Mutations in a nanobody against thioredoxin domain-containing protein 17

The target was thioredoxin domain-containing protein 17 from Atta, or possibly one domain of it.

Target sequence: MVPSIERRYVQGYEKFLEITNLGSPEQPNYVLFTGTKLPDTGKSWCSDCVEAEPFIETGFADAPQGTILLTVEVGNRAFWKDPNCPFRTNRCTRLKVLPTLVKWRTEKRLEGDQLLNSDLIEMLLSDVDAD

Starting nanobody: QVQLVESGGGLVQPGGSLRLSCAASGFTISDYLMSWVRQAPGEGFEWVSSIVDTGYVVDGDSAKGRFTTSRDDAKNTLYLQMSNLQPEDTGVYYCATQGFAYYPGGLDSWGQGTQVTVSS

Here is the predicted structure of the unmutated complex.
Amino acid sequence: MVPSIERRYVQGYEKFLEITNLGSPEQPNYVLFTGTKLPDTGKSWCSDCVEAEPFIETGFADAPQGTILLTVEVGNRAFWKDPNCPFRTNRCTRLKVLPTLVKWRTEKRLEGDQLLNSDLIEMLLSDVDAD
Amino acid sequence: QVQLVESGGGLVQPGGSLRLSCAASGFTISDYLMSWVRQAPGEGFEWVSSIVDTGYVVDGDSAKGRFTTSRDDAKNTLYLQMSNLQPEDTGVYYCATQGFAYYPGGLDSWGQGTQVTVSS
């Protein structure tokens, strides 16, 4: 079944900045930060990210038509573990754990094992900005 | 009050150079991602470059090899050094900051722009 949402994928910090810059007319609604997939297995080196994948996929199956989900593969494990990793040090992302799912341009995010909770994912995705 | 003021635009011949400045007030630019964007008449915005809070610069395709983005934290000022300008570089250049979802209320402000015209 083809999902009703638009999925976009980038690898690395530079591509993340390019696709989310202010000049882009079509910003994502949600951004998922995850560990890069290994060429040997096709799975992320981040076991927590792999574990969360089915919960995230299930949550987005019911997302409104036209929802844009950007998946950012942050890099390999060594890059992520470096305390100077730009995803960790950038004031606007300040990632501490993978996976992290962000409702883009809001303060709302789910981190790590929160993404194993289908109710939390459903709440994040159904939370309409009435404000 | 957040304010961004661009300057340094003007008329230049093809192959020429200009240095744009963006003076910021009401916030510390080294705390945020800062960007240059441009708009040709009747066109959408085109991302030119960004500098993140740690000083790392990411260039868009139009900037690679010709433009250099830098920041003077003591003056709270963003710069764009443009070289080898061509007619397709003509447009209004804006500096801007964008908030990311991690920070409440993210800072999303634009300057009024400075006109760059490249014409023989």
């Amino acid at each position: 079944m083809v999902p009703s949402i638009e999925r976009r994928y980038v690898q690395g910090y530079e591509k993340f900045l390019e696709i989310t810059n202010l000049g882009s007319p079509e910003q994502p609604n949600y951004v998922l930060f995850t560990g890069t997939k290994l060429p040997d297995t096709g799975k992320s080196w981040c076991s927590d990210c792999v574990e969360a994948e089915p919960f995230i996929e299930t949550g987005f199956a019911d997302a409104p038509q036209g929802t844009i989900l950007l998946t950012v593969e942050v890099g390999n494990r060594a890059f992520w573990k470096d305390p100077n990793c730009p995803f960790r040090t950038n004031r606007c992302t300040r990632l501490k754990v993978l996976p992290t799912l962000v409702k883009w341009r809001t303060e709302k995010r789910l981190e790590g094992d929160q993404l194993l909770n289908s109710d939390l994912i459903e709440m994040l995705l159904s939370d309409v900005d009435a404000d | 009050q957040v304010q961004l003021v661009e300057s340094g635009g003007g008329l230049v011949q093809p192959g020429g150079s200009l240095r744009l400045s963006c003076a910021a007030s009401g916030f510390t630019i080294s705390d945020y991602l800062m960007s240059w964007v441009r708009q040709a008449p009747g066109e959408g915005f085109e991302w030119v470059s960004s500098i993140v809070d740690t000083g790392y610069v990411v260039d868009g395709d139009s900037a690679k090899g010709r433009f250099t983005t830098s920041r003077d934290d003591a003056k709270n000022t963003l710069y764009l050094q443009m070289s080898n300008l061509q007619p397709e570089d003509t447009g209004v250049y804006y500096c801007a900051t964008q908030g990311f979802a991690y920070y409440p209320g993210g800072l999303d402000s634009w300057g009024q722009g400075t006109q760059v015209t490249v014409s023989s």

The site comprised the target's helix and loop from Tyr13 to Gly23, a stretch from Pro86 to Arg94, and the loop from Arg105 to Glu107. Both chains are numbered sequentially, without an antibody scheme. All structures and effects on binding came from computation rather than experiment. Each mutant was made from, and compared with, the best design so far.

Ala96Thr, at the base of the nanobody's CDR3, improved the modelled interface and was kept. Both side chains only grazed target Leu22, although nanobody Phe100 gained a contact with target Leu17. Threonine may have adjusted the seating of the loop, since its own contacts did not explain the gain.

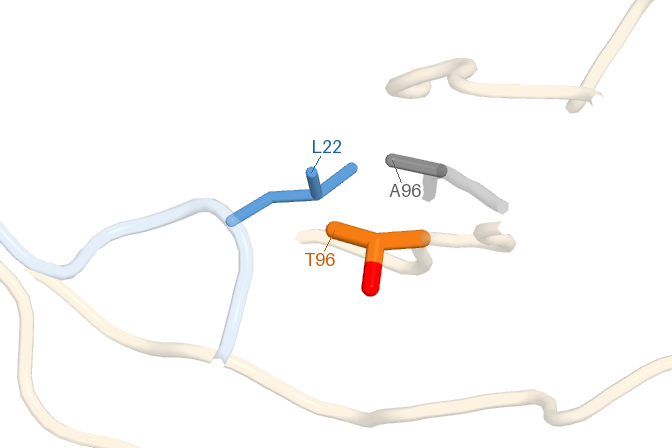
Ala96Thr beside target Leu22, with the old side chain in gray, the new one in orange and target residues in blue. Each close-up shows one of several predicted models, with close polar atoms joined by dashes; the text follows the consensus of the predictions, so the two can differ.

The modelled interface improved when Tyr32Phe in CDR1, Val52Gln in CDR2 and Ala101Pro in CDR3 were made together. Position 32 had no consistent target contact in either form. Val52 had rested on target Tyr13, whereas the longer, polar glutamine also reached Asn90 and hydrogen-bonded to Tyr13 and Thr89. Proline, which lacks a backbone NH, gave up alanine's backbone hydrogen bond with target Glu107 and shifted from Val102 and Trp104 to Cys92 and Thr106. This mutant could not separate their contributions, and all three were carried forward.

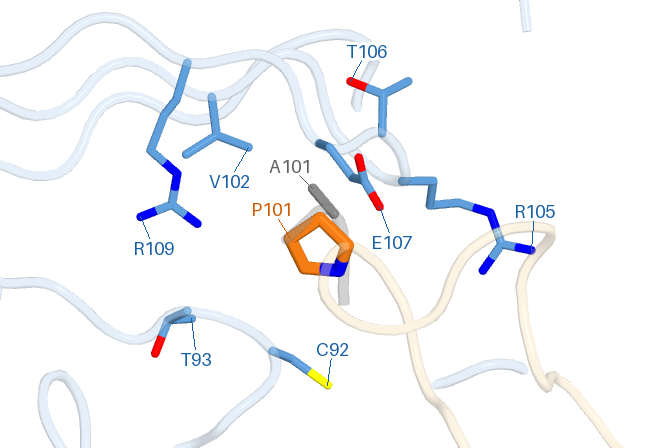
Ala101Pro with target Cys92, Thr106, Glu107 and neighboring residues.

With Asp108Asn in CDR3, the modelled interface deteriorated sharply. The aspartate had formed a salt bridge with target Arg105 and lain against Leu22, while asparagine held no lasting contact. The two residues are nearly the same size, so the loss of charge was the likely cause. Asp108 was retained.

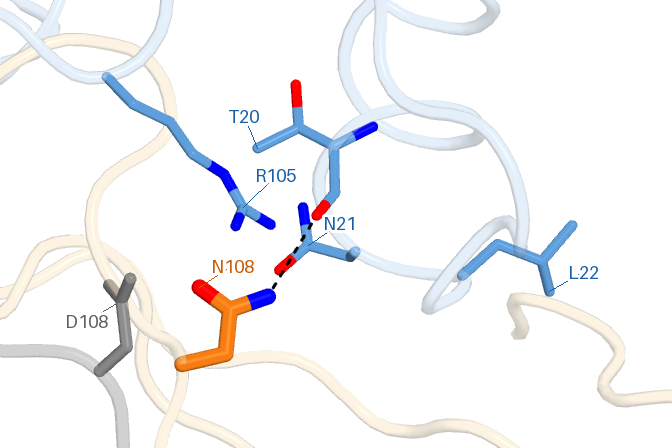
Asp108Asn near target Leu22 and Arg105.

Combining Thr54Trp in CDR2 with Gln98Leu and Phe100Leu in CDR3 caused a large deterioration of the modelled interface, and the mutant was dropped. Thr54 had lightly touched target Thr89, Gln98 had contacted Leu22, and Phe100 had lain against Arg105. The mutant could not be placed reliably on the target, so its contacts were unknown. Added bulk at 54 or lost polarity at 98 may have mattered, but neither was isolated.

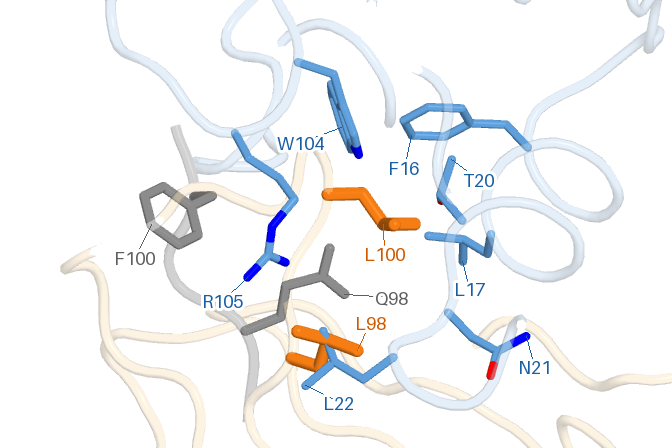
Phe100Leu and Gln98Leu laid onto the earlier design's pose, near target Thr20, Leu22 and Arg105.

Phe100Pro in CDR3 improved the modelled interface and became part of the best design so far. Phenylalanine had contacted target Arg105, whereas proline met Arg91. Nanobody Pro101 now reached Arg105, and Tyr102 traded target Arg91 for Glu107. Consecutive prolines restrict the backbone and may have held the loop in a shape that suited this surface.

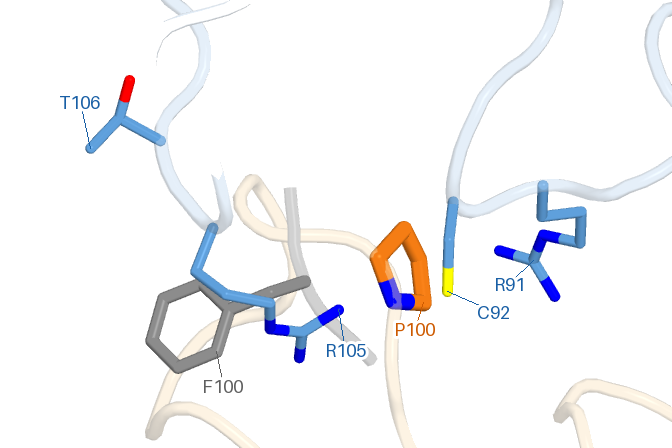
Phe100Pro among target Arg91, Cys92, Arg105 and Thr106.

Ser50Pro, at the start of CDR2, made the modelled interface deteriorate severely and was discarded. Serine had only brushed target Leu17, and the mutant gave no dependable binding orientation. This position normally lies in a beta strand, where proline could disrupt the backbone hydrogen bonds supporting the loop.

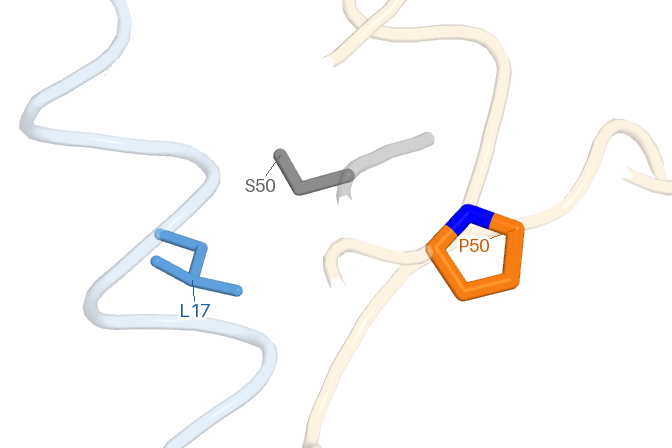
Ser50Pro laid onto the earlier design's pose, beside target Leu17.

An improvement in the modelled interface followed Ser30Asp in CDR1, which was kept. Neither residue engaged the target consistently. However, neighboring Asp31 exchanged a backbone hydrogen bond to target Arg91 for a salt bridge. Nanobody Gln52 also gained hydrogen bonds to the backbones of target Pro86 and Asn90, while packing less against Tyr13. The benefit appeared indirect, perhaps arising from extra negative charge near an arginine-bearing loop.

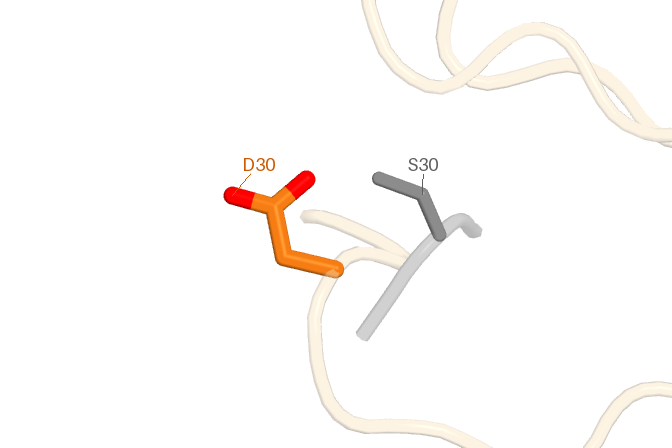
Ser30Asp, with no target residue close enough to be drawn.

The CDR3 mutations Thr96Phe, Gln98Asn and Tyr102Phe together led to a marked deterioration of the modelled interface. Phe96 contacted target Asn21, whereas threonine had skimmed Leu22. The shorter Asn98 lost glutamine's hydrogen bond to the target Thr20 backbone and its packing on Leu22. Phe102 kept tyrosine's contact with target Arg94 and added Glu107. The lost reach at 98 was a plausible but unproven cause, and none of the three was adopted.

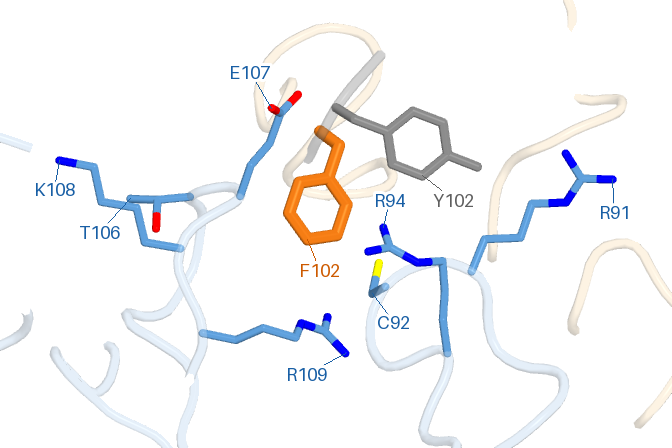
Tyr102Phe near target Arg94 and Glu107.

On Thr96Val, the modelled interface deteriorated, so threonine stayed. Valine made firmer contact with target Leu22, but this evidently did not compensate. Because valine resembles threonine in shape and alanine had also fared worse, the hydroxyl probably mattered, although it formed no hydrogen bond to the target.

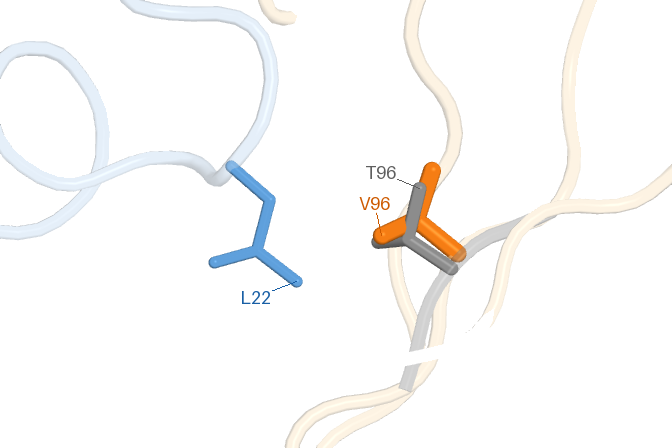
Thr96Val beside target Leu22.

Gln52Thr in CDR2 also gave a deterioration of the modelled interface and was not kept. Glutamine had hydrogen-bonded to target Tyr13 and Thr89 and to the backbones of Pro86 and Asn90. Threonine merely rested against Tyr13 and Asn90. Although polar, it was apparently too short to span these partners.

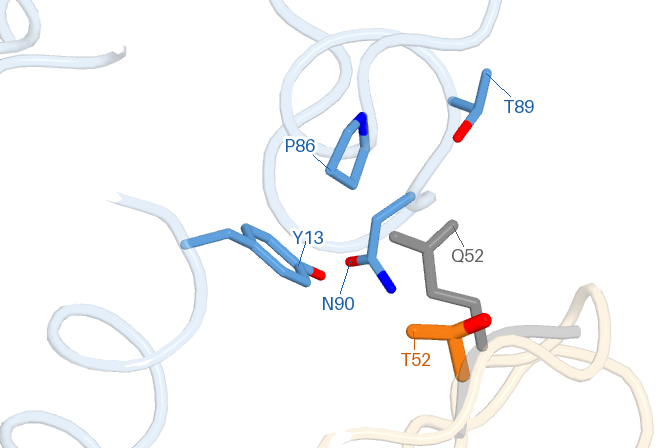
Gln52Thr among target Tyr13, Pro86, Thr89 and Asn90.

The modelled interface deteriorated greatly with Asp108Trp, which was rejected. Tryptophan lay against target Arg105, but aspartate's salt bridge and Leu22 contact were gone. Framework residues Phe45 and Trp47 also lost their contacts with target Gly23 and Asn21, respectively. As with asparagine, a neutral side chain seemed unable to replace the charge pair.

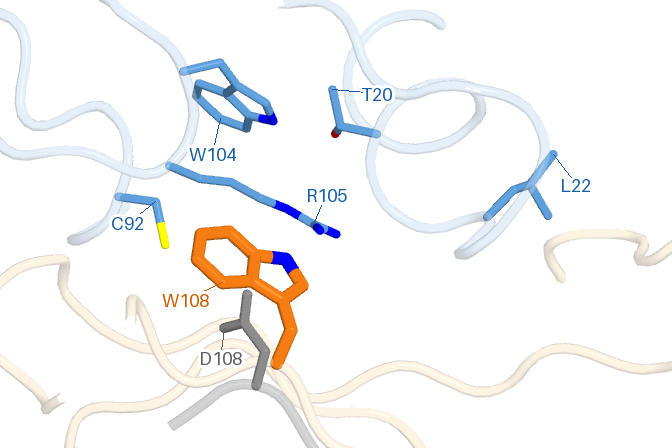
Asp108Trp near target Leu22, Trp104 and Arg105.

Gln52Val restored the starting residue at that position, and the modelled interface deteriorated. Like threonine, valine touched target Tyr13 and Asn90 without making any of glutamine's hydrogen bonds, and nanobody Tyr56 lost contact with target Tyr13. This single reversion supported a role for glutamine in the earlier three-mutation gain. Gln52 remained.

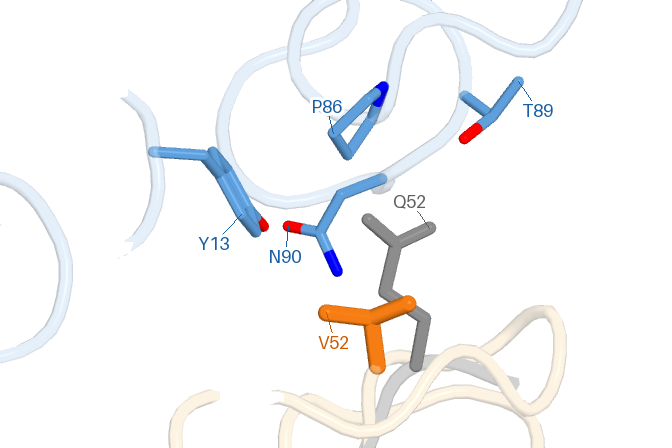
Gln52Val among target Tyr13, Pro86, Thr89 and Asn90.

Ser50Thr left the modelled interface essentially unchanged, and serine was retained. The extra methyl group turned a glancing contact with target Leu17 into packing, but nanobody Gln52 lost its hydrogen bond to the target Asn90 backbone. These effects may have cancelled.

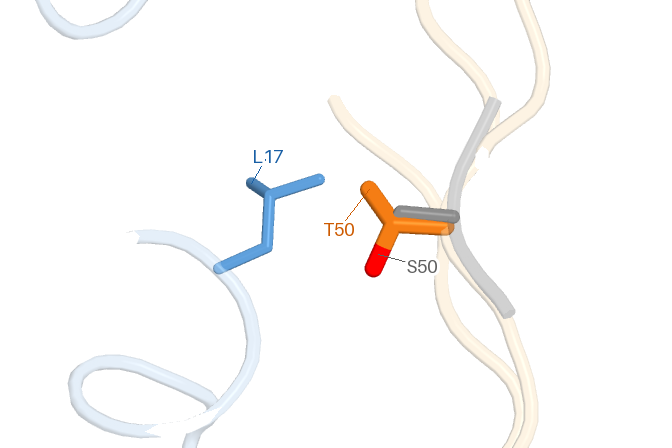
Ser50Thr beside target Leu17.

When Ser50Thr was combined with Leu33Ala in CDR1 and Ser109Asp in CDR3, the modelled interface deteriorated substantially. Leu33 had lightly touched target Tyr13, Leu17, Asn90 and Cys92, and alanine kept none of these contacts. Thr50 again met Leu17, while position 109 stayed marginal to Leu22. Nanobody Gln52 lost its hydrogen bonds to target Pro86, Thr89 and Asn90. Since Ser50Thr alone had been neutral, a cavity at 33, the new charge at 109 or the combination was probably responsible. The mutant was set aside.

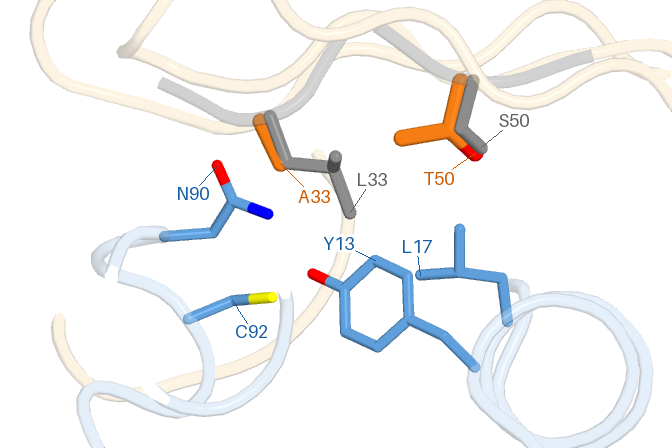
Leu33Ala and Ser50Thr with target Tyr13, Leu17, Asn90 and Cys92.

Val58Asn in CDR2, with Pro101Tyr and Ser109Tyr in CDR3, produced no appreciable change in the modelled interface. Asn58 kept valine's contacts with target Tyr13, Glu14 and Leu17 and added a hydrogen bond to Glu14, which was no longer close to the like-charged nanobody Asp61. Tyr101 kept proline's contacts with target Cys92 and Thr106 but swapped Glu107 for Arg105. Tyr109, like serine, scarcely reached Leu22. Gains and losses may have offset one another, and the mutations were not carried forward.

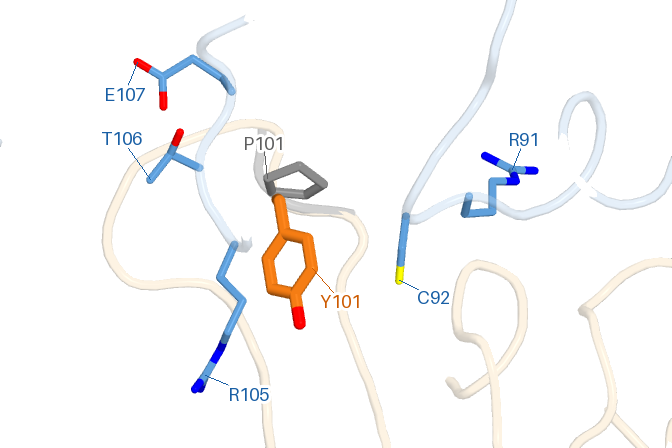
Pro101Tyr near target Cys92, Arg105, Thr106 and Glu107.

The best design overall carried Ser30Asp, Tyr32Phe, Val52Gln, Ala96Thr, Phe100Pro and Ala101Pro. Its modelled interface was greatly improved over the start and was predicted with confidence.

Best design: QVQLVESGGGLVQPGGSLRLSCAASGFTIDDFLMSWVRQAPGEGFEWVSSIQDTGYVVDGDSAKGRFTTSRDDAKNTLYLQMSNLQPEDTGVYYCTTQGPPYYPGGLDSWGQGTQVTVSS

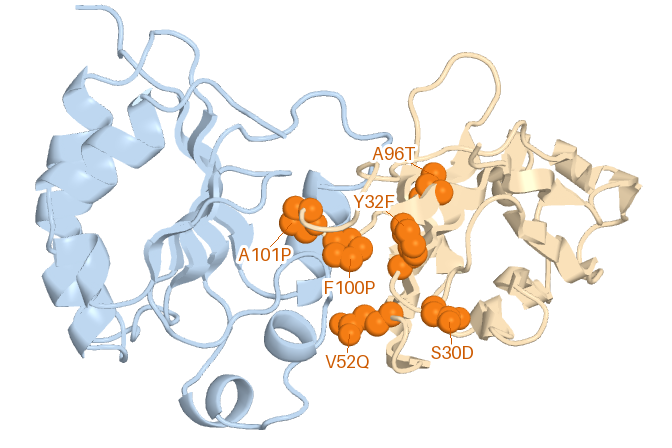
The whole final complex, with the target in pale blue, the nanobody in pale orange and the side chains that differ from the start as orange spheres.

For this target, the predictions favored a negative charge at nanobody position 108 to pair with target Arg105, and a long, polar glutamine at 52 to link target Tyr13 with Pro86, Thr89 and Asn90. They also favored threonine at 96, proline at 100 and aspartate at 30, the last acting indirectly. In the best model, nanobody Asp31 and Asp53 paired with target Arg91, and Gln98 hydrogen-bonded to the target Thr20 backbone. Nanobody Phe45, Trp47, Tyr56, Val58 and Trp110 supplied aromatic and nonpolar packing along target Tyr13 to Gly23, though their individual contributions were not isolated. The predictions disfavored neutral replacements at 108, short branched residues at 52, valine at 96 and proline at 50. Replacing Leu33 or Gln98 was disfavored less certainly, because those mutations were tested only in combination.